# A minibinder against a Pseudomonadota amidohydrolase

The target is an amidohydrolase from Pseudomonadota, possibly a single domain of a larger protein. The site combines short strands, helices and loops, with hydrophobic patches bordered by charged residues. The binder has 67 residues, forming three strands and a helix.

Target sequence: MIGAHLYPHWFDLPPDHAKYYPFYAKCCELGVPIQMQVGQSMVYAKEQPMRSVGRPILLDGIACDFPELKLIGIHVGIPWTDEMIAMAWKHENVFIGSDAHSPKYWPPAFVNYINSYGQDKVLFGTDFPVLGFKRTMDEVLALGLRADPLRKFLRDNALRVYAIK

Starting binder: SRRFTVTVVLLDESGPFTPDDLRENAERLDEIIEPLVRESTESRRFTVTLRLSDGRPVTFVVLLIRQ

Computed backbone of the complex, before any changes:
């Protein structure tokens, strides 16, 4: 199994809810990283409104309870990027997925994190069909990242986190 | 409609890559991945081999993880 995705907003249950713990335990057993959909949900339908139940701070308890589980907070954790950075900084097993949001709108603190003390923590990616690689790459290259953080962001971090050979 | 988090990872360590190579490869990845996302119903892993401007081949692993 390549990786798992958890969508707490869809289930209307915060990610630290006890109902998810058997799933977290199974992913630990299988050695499978989880893409945690955190941040605000931009999905809204009048018939099925969706609450934003996944603030990145809620990953703290999960990361403590499952230190061998690789947790990837996706969508940059926007608009709580400071919480997302804090979780990735505190926990060896927490990472950030940089998808869904155009790089030109990333908070400056997030760009600085990639380029500095978070250079081992952030994974390049997109969110099809919302955002493609050409636009994303153009905007990433315009950020002026240093060569080593850029290589880690585009390549090394994902090789390590997903155990790609 | 289905959405996928798409992670693309360059396997080859050969470098250096120019900004133009990165932009062209990203454009070609879009052309390859967009129809695959449209047809996919579950998470997938596959490889793509492209060329750098100097003719060197480069291989990417593509992870489509269904949201």
């Amino acid at each position: 199994m390549i990786g798992a995705h958890l969508y707490p907003h869809w289930f209307d249950l915060p990610p630290d809810h006890a109902k998810y713990y058997p799933f977290y335990a199974k992913c630990c057993e299988l050695g499978v990283p989880i893409q945690m959909q955190v941040g605000q949900s931009m999905v809204y339908a009048k018939e099925q409104p969706m609450r934003s139940v996944g603030r990145p701070i809620l990953l703290d308890g999960i990361a403590c309870d499952f230190p061998e589980l690789k947790l990837i907070g996706i969508h940059v954790g926007i608009p709580w990027t400071d919480e997302m950075i804090a979780m990735a900084w505190k926990h060896e097993n927490v990472f950030i997925g940089s998808d869904a949001h155009s790089p030109k709108y990333w908070p400056p603190a997030f760009v600085n994190y990639i380029n500095s003390y978070g250079q081992d923590k952030v994974l390049f990616g997109t969110d099809f069909p919302v955002l493609g690689f050409k636009r994303t790459m153009d905007e990433v290259l315009a950020l002026g990242l240093r060569a080593d953080p850029l290589r880690k962001f585009l390549r090394d971090n994902a090789l390590r986190v997903y155990a790609i050979k | 409609s289905r959405r996928f988090t798409v992670t693309v990872v360059l396997l080859d360590e050969s470098g250096p890559f120019t900004p133009d190579d990165l932009r062209e490869n990203a454009e070609r990845l879009d052309e390859i991945i967009e129809p695959l996302v449209r047809e996919s119903t579950e998470s997938r892993r596959f490889t793509v081999t492209l060329r750098l401007s100097d003719g060197r081949p480069v291989t990417f692993v593509v992870l489509l993880i269904r949201q």

Nothing here has been measured: all structures and effects on binding are computed.

At the start, the binder's first strand forms backbone hydrogen bonds with target Thr126, Phe128 and Arg155. Its helix lies against target Phe133 and Met137, and its third strand covers target Tyr162 and Ile164. Each design modifies the running best and is compared with it.

## The helix and the N-terminal loop

Val37 to Ala, in the binder's helix, is predicted to be beneficial. Both side chains pack against target Phe128, but the ring now touches binder Phe4 and Arg38 in place of Val6 and Ile33. The smaller methyl group may let the binder settle differently around the ring. Ala37 enters the running best.

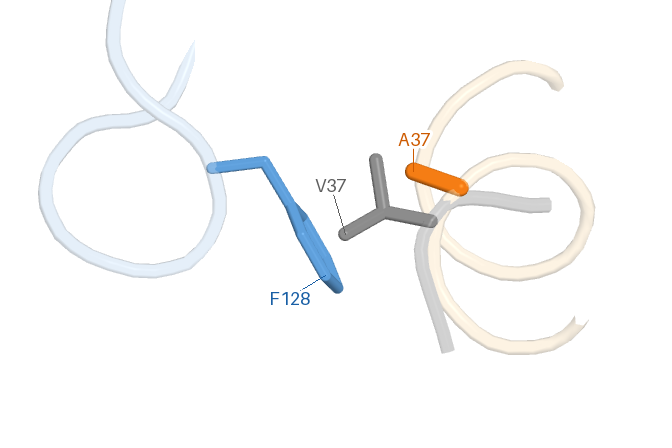
Val37 to Ala beside target Phe128, with the old side chain gray, the new one orange and target residues blue. Each close-up shows one of several predicted models, with close polar atoms joined by dashes; the discussion ignores those that don't recur across predictions.

With Leu22 to Ile, earlier in the helix, predicted binding is essentially unchanged. Isoleucine keeps the contact with target Met137 and adds target Phe133, while binder Asp30 loses its packing against target Gly132. This hydrophobic patch seems to accept either isomer, and Leu22 stays.

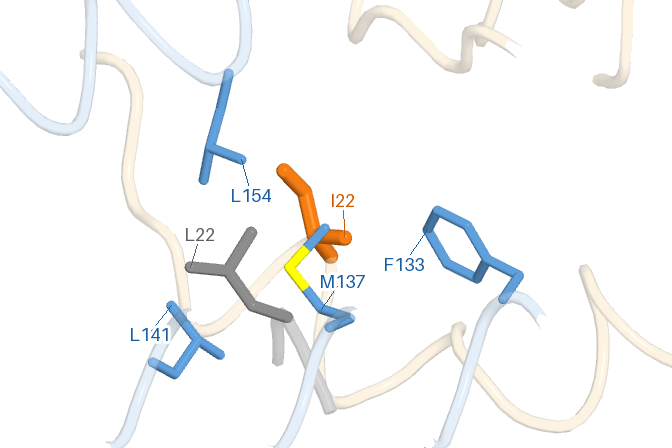
Leu22 to Ile, with target Phe133, Met137, Leu141 and Leu154.

Changing Arg2 to Ala in the N-terminal loop raises computed binding. Either residue only grazes target Phe128 and Pro129, so the contacts offer no explanation. The running best now carries Ala2 and Ala37.

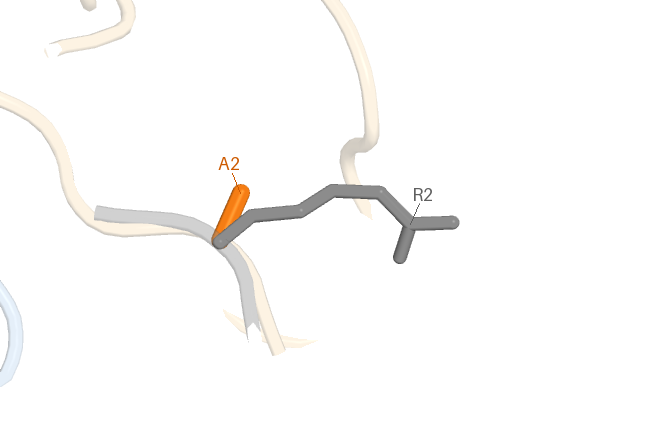
Arg2 to Ala, with no target residue near enough to draw.

## The strands and their adjoining loops

The next design combines Val9 to Ile in the first strand, Pro16 to Val in a loop and Ala37 back to Val, and the modelled interface deteriorates sharply. Ile9 keeps target Arg155 and Leu159 but trades Ile164 for Ala158, and position 16 makes no lasting contact either way. Binder Gln67 also loses its hydrogen bond to target His75. Undoing Ala37 probably contributes, though the effects cannot be separated.

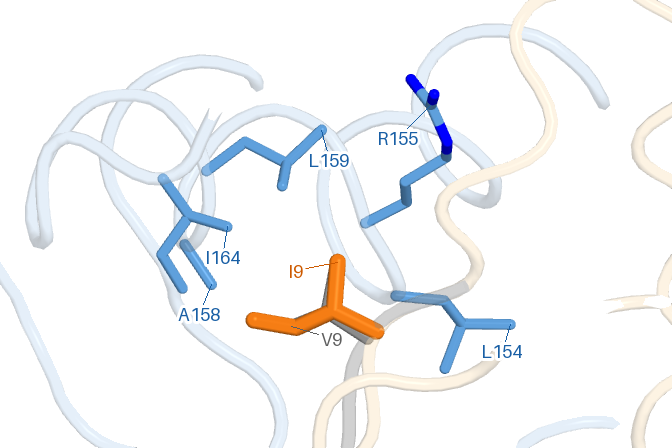
Val9 to Ile, with target Leu154, Arg155, Ala158, Leu159 and Ile164.

Together, Thr7 to Asn in the first strand, Val62 to Ile in the third and Gln67 to His at the C-terminus are computed to be unfavorable. Asn7 gains a hydrogen bond to the backbone of target Phe124, and position 62 stays out of steady contact. His67 still packs on target His5 but lacks the glutamine's hydrogen bonds to target His75 and Asp127, one possible cause of the decline.

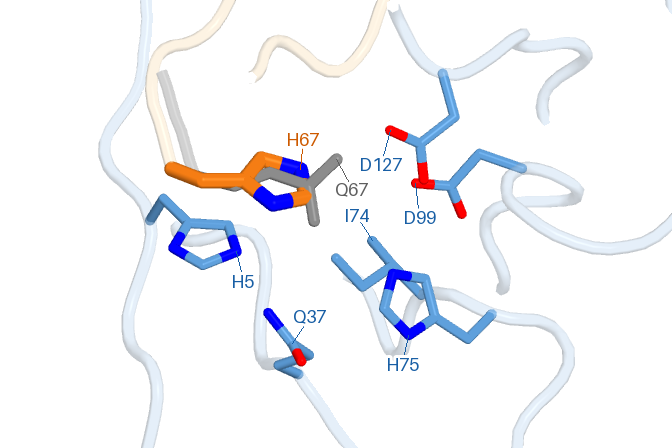
Gln67 to His, with target His5, Gln37, Ile74, His75, Asp99 and Asp127.

Gln67 to Asn, on its own, reduces predicted binding. The amide survives but is a methylene shorter, and it bonds to target His5 instead of His75 and Asp127. Reach appears to matter in this polar cluster.

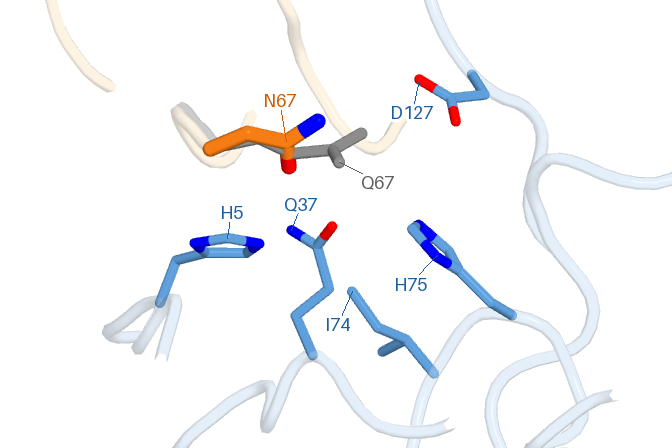
Gln67 to Asn, with target His5, Gln37, Ile74, His75 and Asp127.

Leu11 to Asn, in the loop after the first strand, is predicted to be deleterious. The backbone hydrogen bond to target Arg155 gives way to packing on target Leu159 and a bond to the backbone of target Lys165. Here the new contacts apparently fail to compensate.

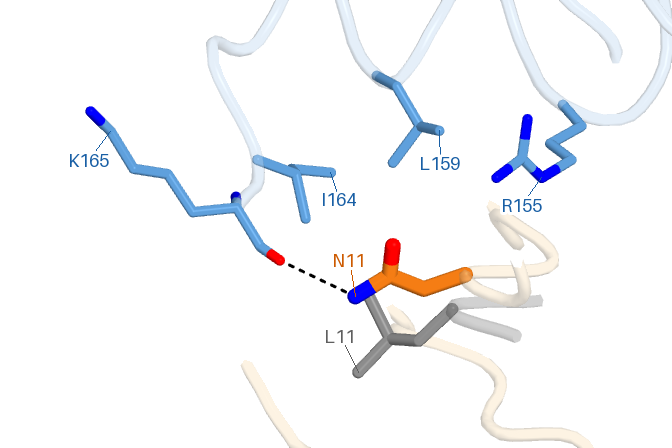
Leu11 to Asn, with target Arg155, Leu159, Ile164 and Lys165.

When Gln67 becomes Ser, computed binding goes down. Serine touches target His5 but seems too short to bond with target His75 or Asp127. As with histidine and asparagine at this position, binder Arg3 also loses contact with target Val130. A new salt bridge from binder Glu13 to target Arg155 does not offset this.

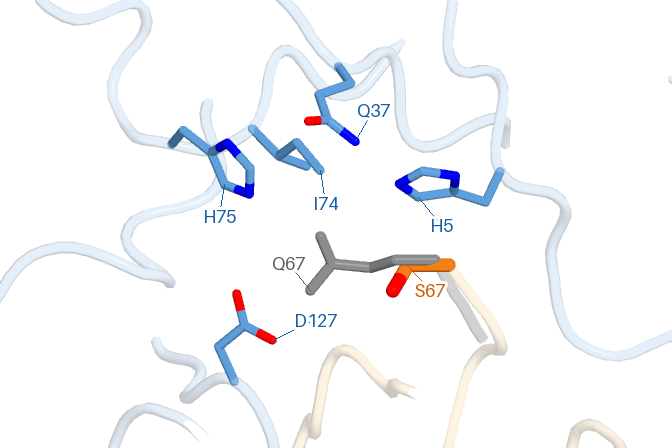
Gln67 to Ser, with target His5, Gln37, Ile74, His75 and Asp127.

## Around target Phe128 and the target's N-terminus

Arg38 to Phe, in the helix, is computed to be unfavorable. The new ring packs against target Phe128, which the arginine only brushes, but binder Leu11 loses its backbone bond to target Arg155. The local aromatic contact may come at the expense of the fit elsewhere.

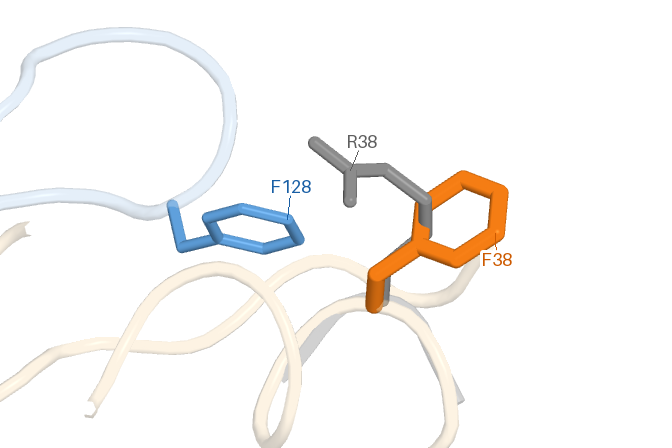
Arg38 to Phe, beside target Phe128.

With Asp12 to Phe in the loop, Ala37 to Gly in the helix and Arg45 to Lys in the second strand, predicted binding is reduced. Phe12 takes over the backbone bond to target Arg155 from binder Leu11, and Lys45 packs on target Ile2 as the arginine does. Gly37 largely loses contact with target Phe128 and could also loosen the helix, although its share of the decline is unknown.

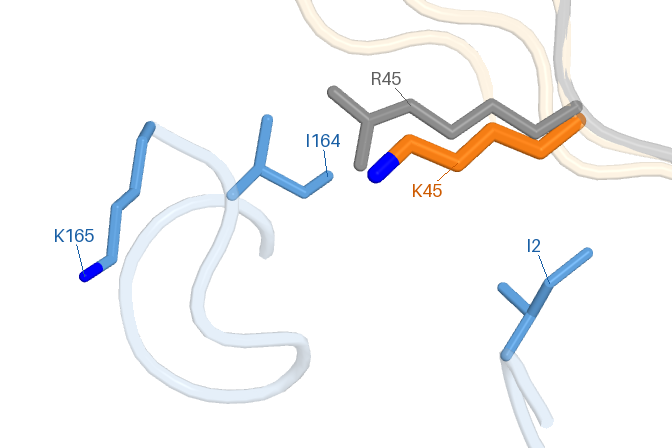
Arg45 to Lys, with target Ile2, Ile164 and Lys165.

After Phe4 is changed to Leu in the first strand, the modelled interface deteriorates. Leucine preserves the backbone pairing with target Phe128 and even adds packing there, so local contacts do not explain the result. Farther away, binder Gln67 loses its bond to target His75.

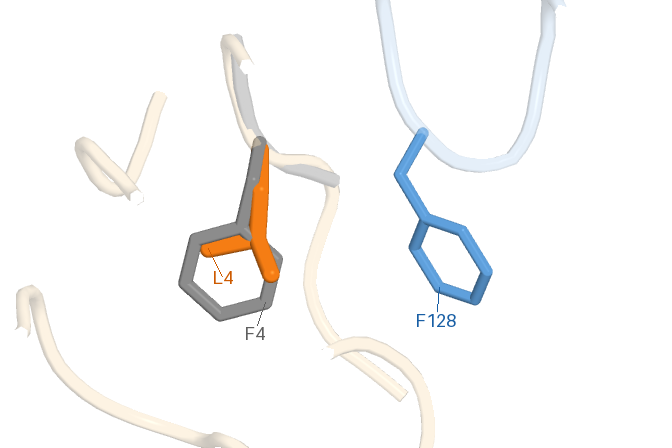
Phe4 to Leu, beside target Phe128.

Combining Ala26 to Tyr in the helix, Arg44 to Ile in the second strand and Ile65 to His in the third makes computed binding fall steeply. Tyr26 meets the same target residues as alanine, Phe133 and Met137, and position 44 remains marginal to target Ile2. His65 adds hydrogen bonds to target Gln35 and the backbone of target Ile2. Crowding by the tyrosine or burial of the polar histidine could be responsible, but neither is tested alone.

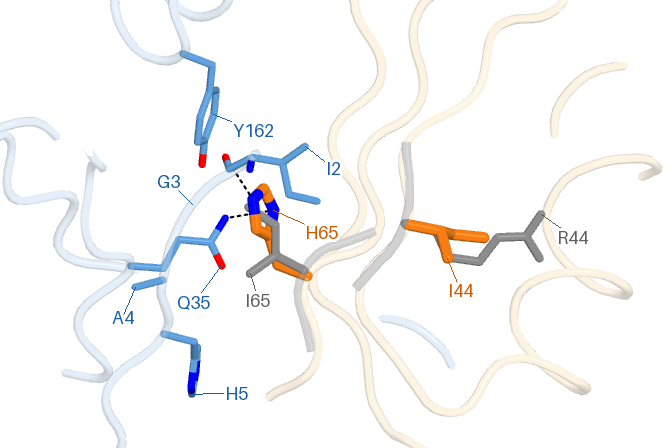
Ile65 to His and Arg44 to Ile, with target Ile2, Gly3, Ala4, His5, Gln35 and Tyr162.

## Along the first strand and the helix

Leu11 to Lys is predicted to be deleterious. The backbone bond to target Arg155 persists, and the side chain now lies against target Lys165. Placing a positive charge near these basic residues may carry a cost, though that cannot account for the earlier asparagine result.

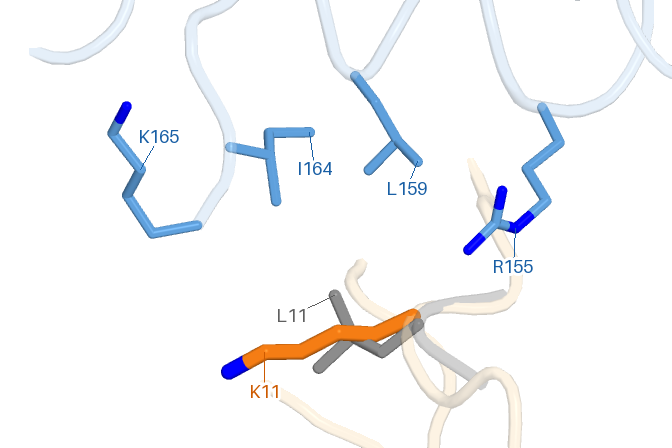
Leu11 to Lys, with target Arg155, Leu159, Ile164 and Lys165.

For Thr7 to Ala in the first strand, with Arg23 to Lys and Arg38 to Lys in the helix, predicted binding is reduced. Ala7, like threonine, scarcely reaches target Phe124 and Tyr162. Lys23 keeps the packing on target Leu141, and Lys38 still only skims target Phe128. These similar contacts leave the decline unexplained.

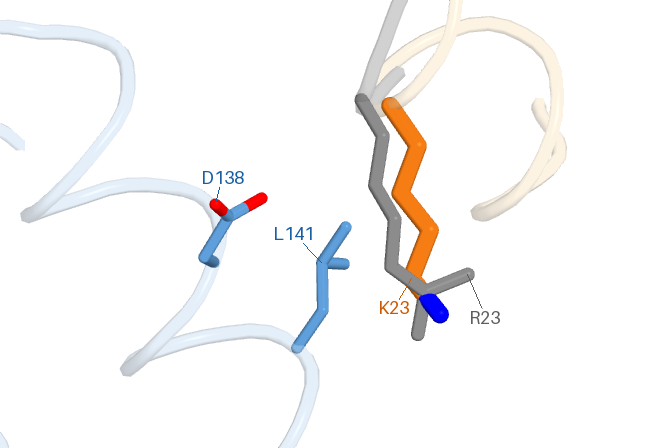
Arg23 to Lys, with target Asp138 and Leu141.

Phe4 to Glu is computed to be unfavorable. The backbone pairing with target Phe128 holds, but binder Arg3, Val9 and Leu22 lose packing against target Pro129, Ile164 and Leu141, respectively. Since leucine also fares worse here, the aromatic ring may help support the binder's shape.

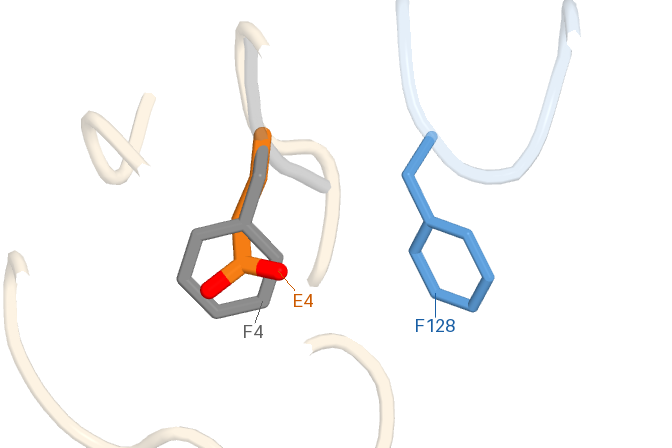
Phe4 to Glu, beside target Phe128.

With Thr7 to Tyr and Leu10 to Gln in the first strand, plus Leu11 to Asn just beyond it, predicted binding is improved. Where threonine makes only glancing contact, Tyr7 packs against target Leu123, Phe124, Gly125 and Tyr162. Gln10 and Asn11 keep their backbone bonds to target Arg155, which gains a salt bridge from binder Asp12, and binder Thr5 bonds to target Asp99. The tyrosine plausibly fills a vacant hydrophobic space, especially as Asn11 alone is predicted to be deleterious, but no design isolates it. All three substitutions are kept.

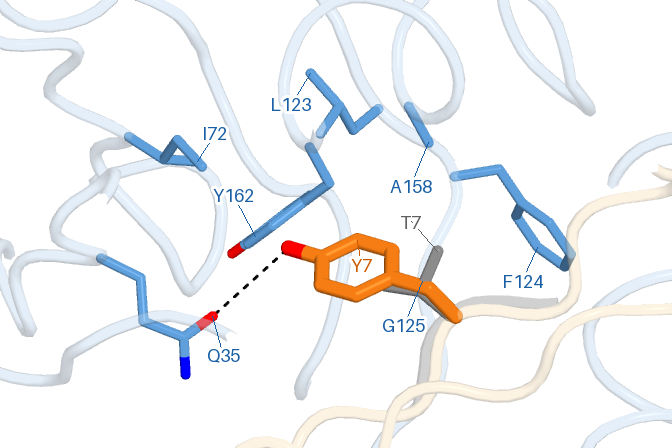
Thr7 to Tyr, with target Gln35, Ile72, Leu123, Phe124, Gly125, Ala158 and Tyr162.

## What this target wants

The best design overall carries Ala2, Tyr7, Gln10, Asn11 and Ala37. Its predicted binding is far better than that of the starting binder, and its interface is modelled with confidence.

Final binder: SARFTVYVVQNDESGPFTPDDLRENAERLDEIIEPLARESTESRRFTVTLRLSDGRPVTFVVLLIRQ

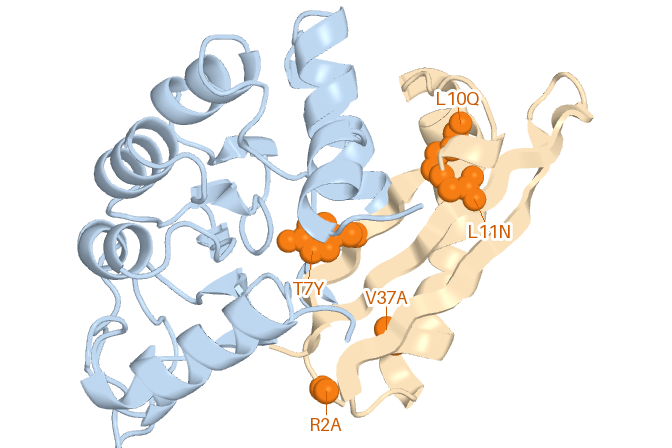
The final complex, with the target pale blue, the binder pale orange and the substituted side chains as orange spheres.

The predictions favor a binder strand whose backbone pairs with target Phe128 and Thr126 through positions 4 and 6, and bonds to target Arg155 through positions 10 and 11. Along that strand they favor Phe4 and, with less certainty, a large aromatic at position 7. Binder Arg3 and Asp12 supply complementary charges for target Asp127 and Arg155.

On the helix, they favor alanine at position 37 against target Phe128, and accept leucine or isoleucine at position 22 against target Met137. Binder Val9, Val61 and Leu63 provide aliphatic cover for target Ile164. Position 67 is best served by glutamine, whose amide reaches target His75, Asp99 and Asp127.

The predictions argue against His, Asn or Ser at position 67, Leu or Glu at 4, Lys at 11 and Phe at 38. Tyr26 with Ile44 and His65, and Ile9 with Val16 and Val37, are strongly disfavored as combinations. An added contact or hydrogen bond is not enough by itself to raise computed binding on this surface.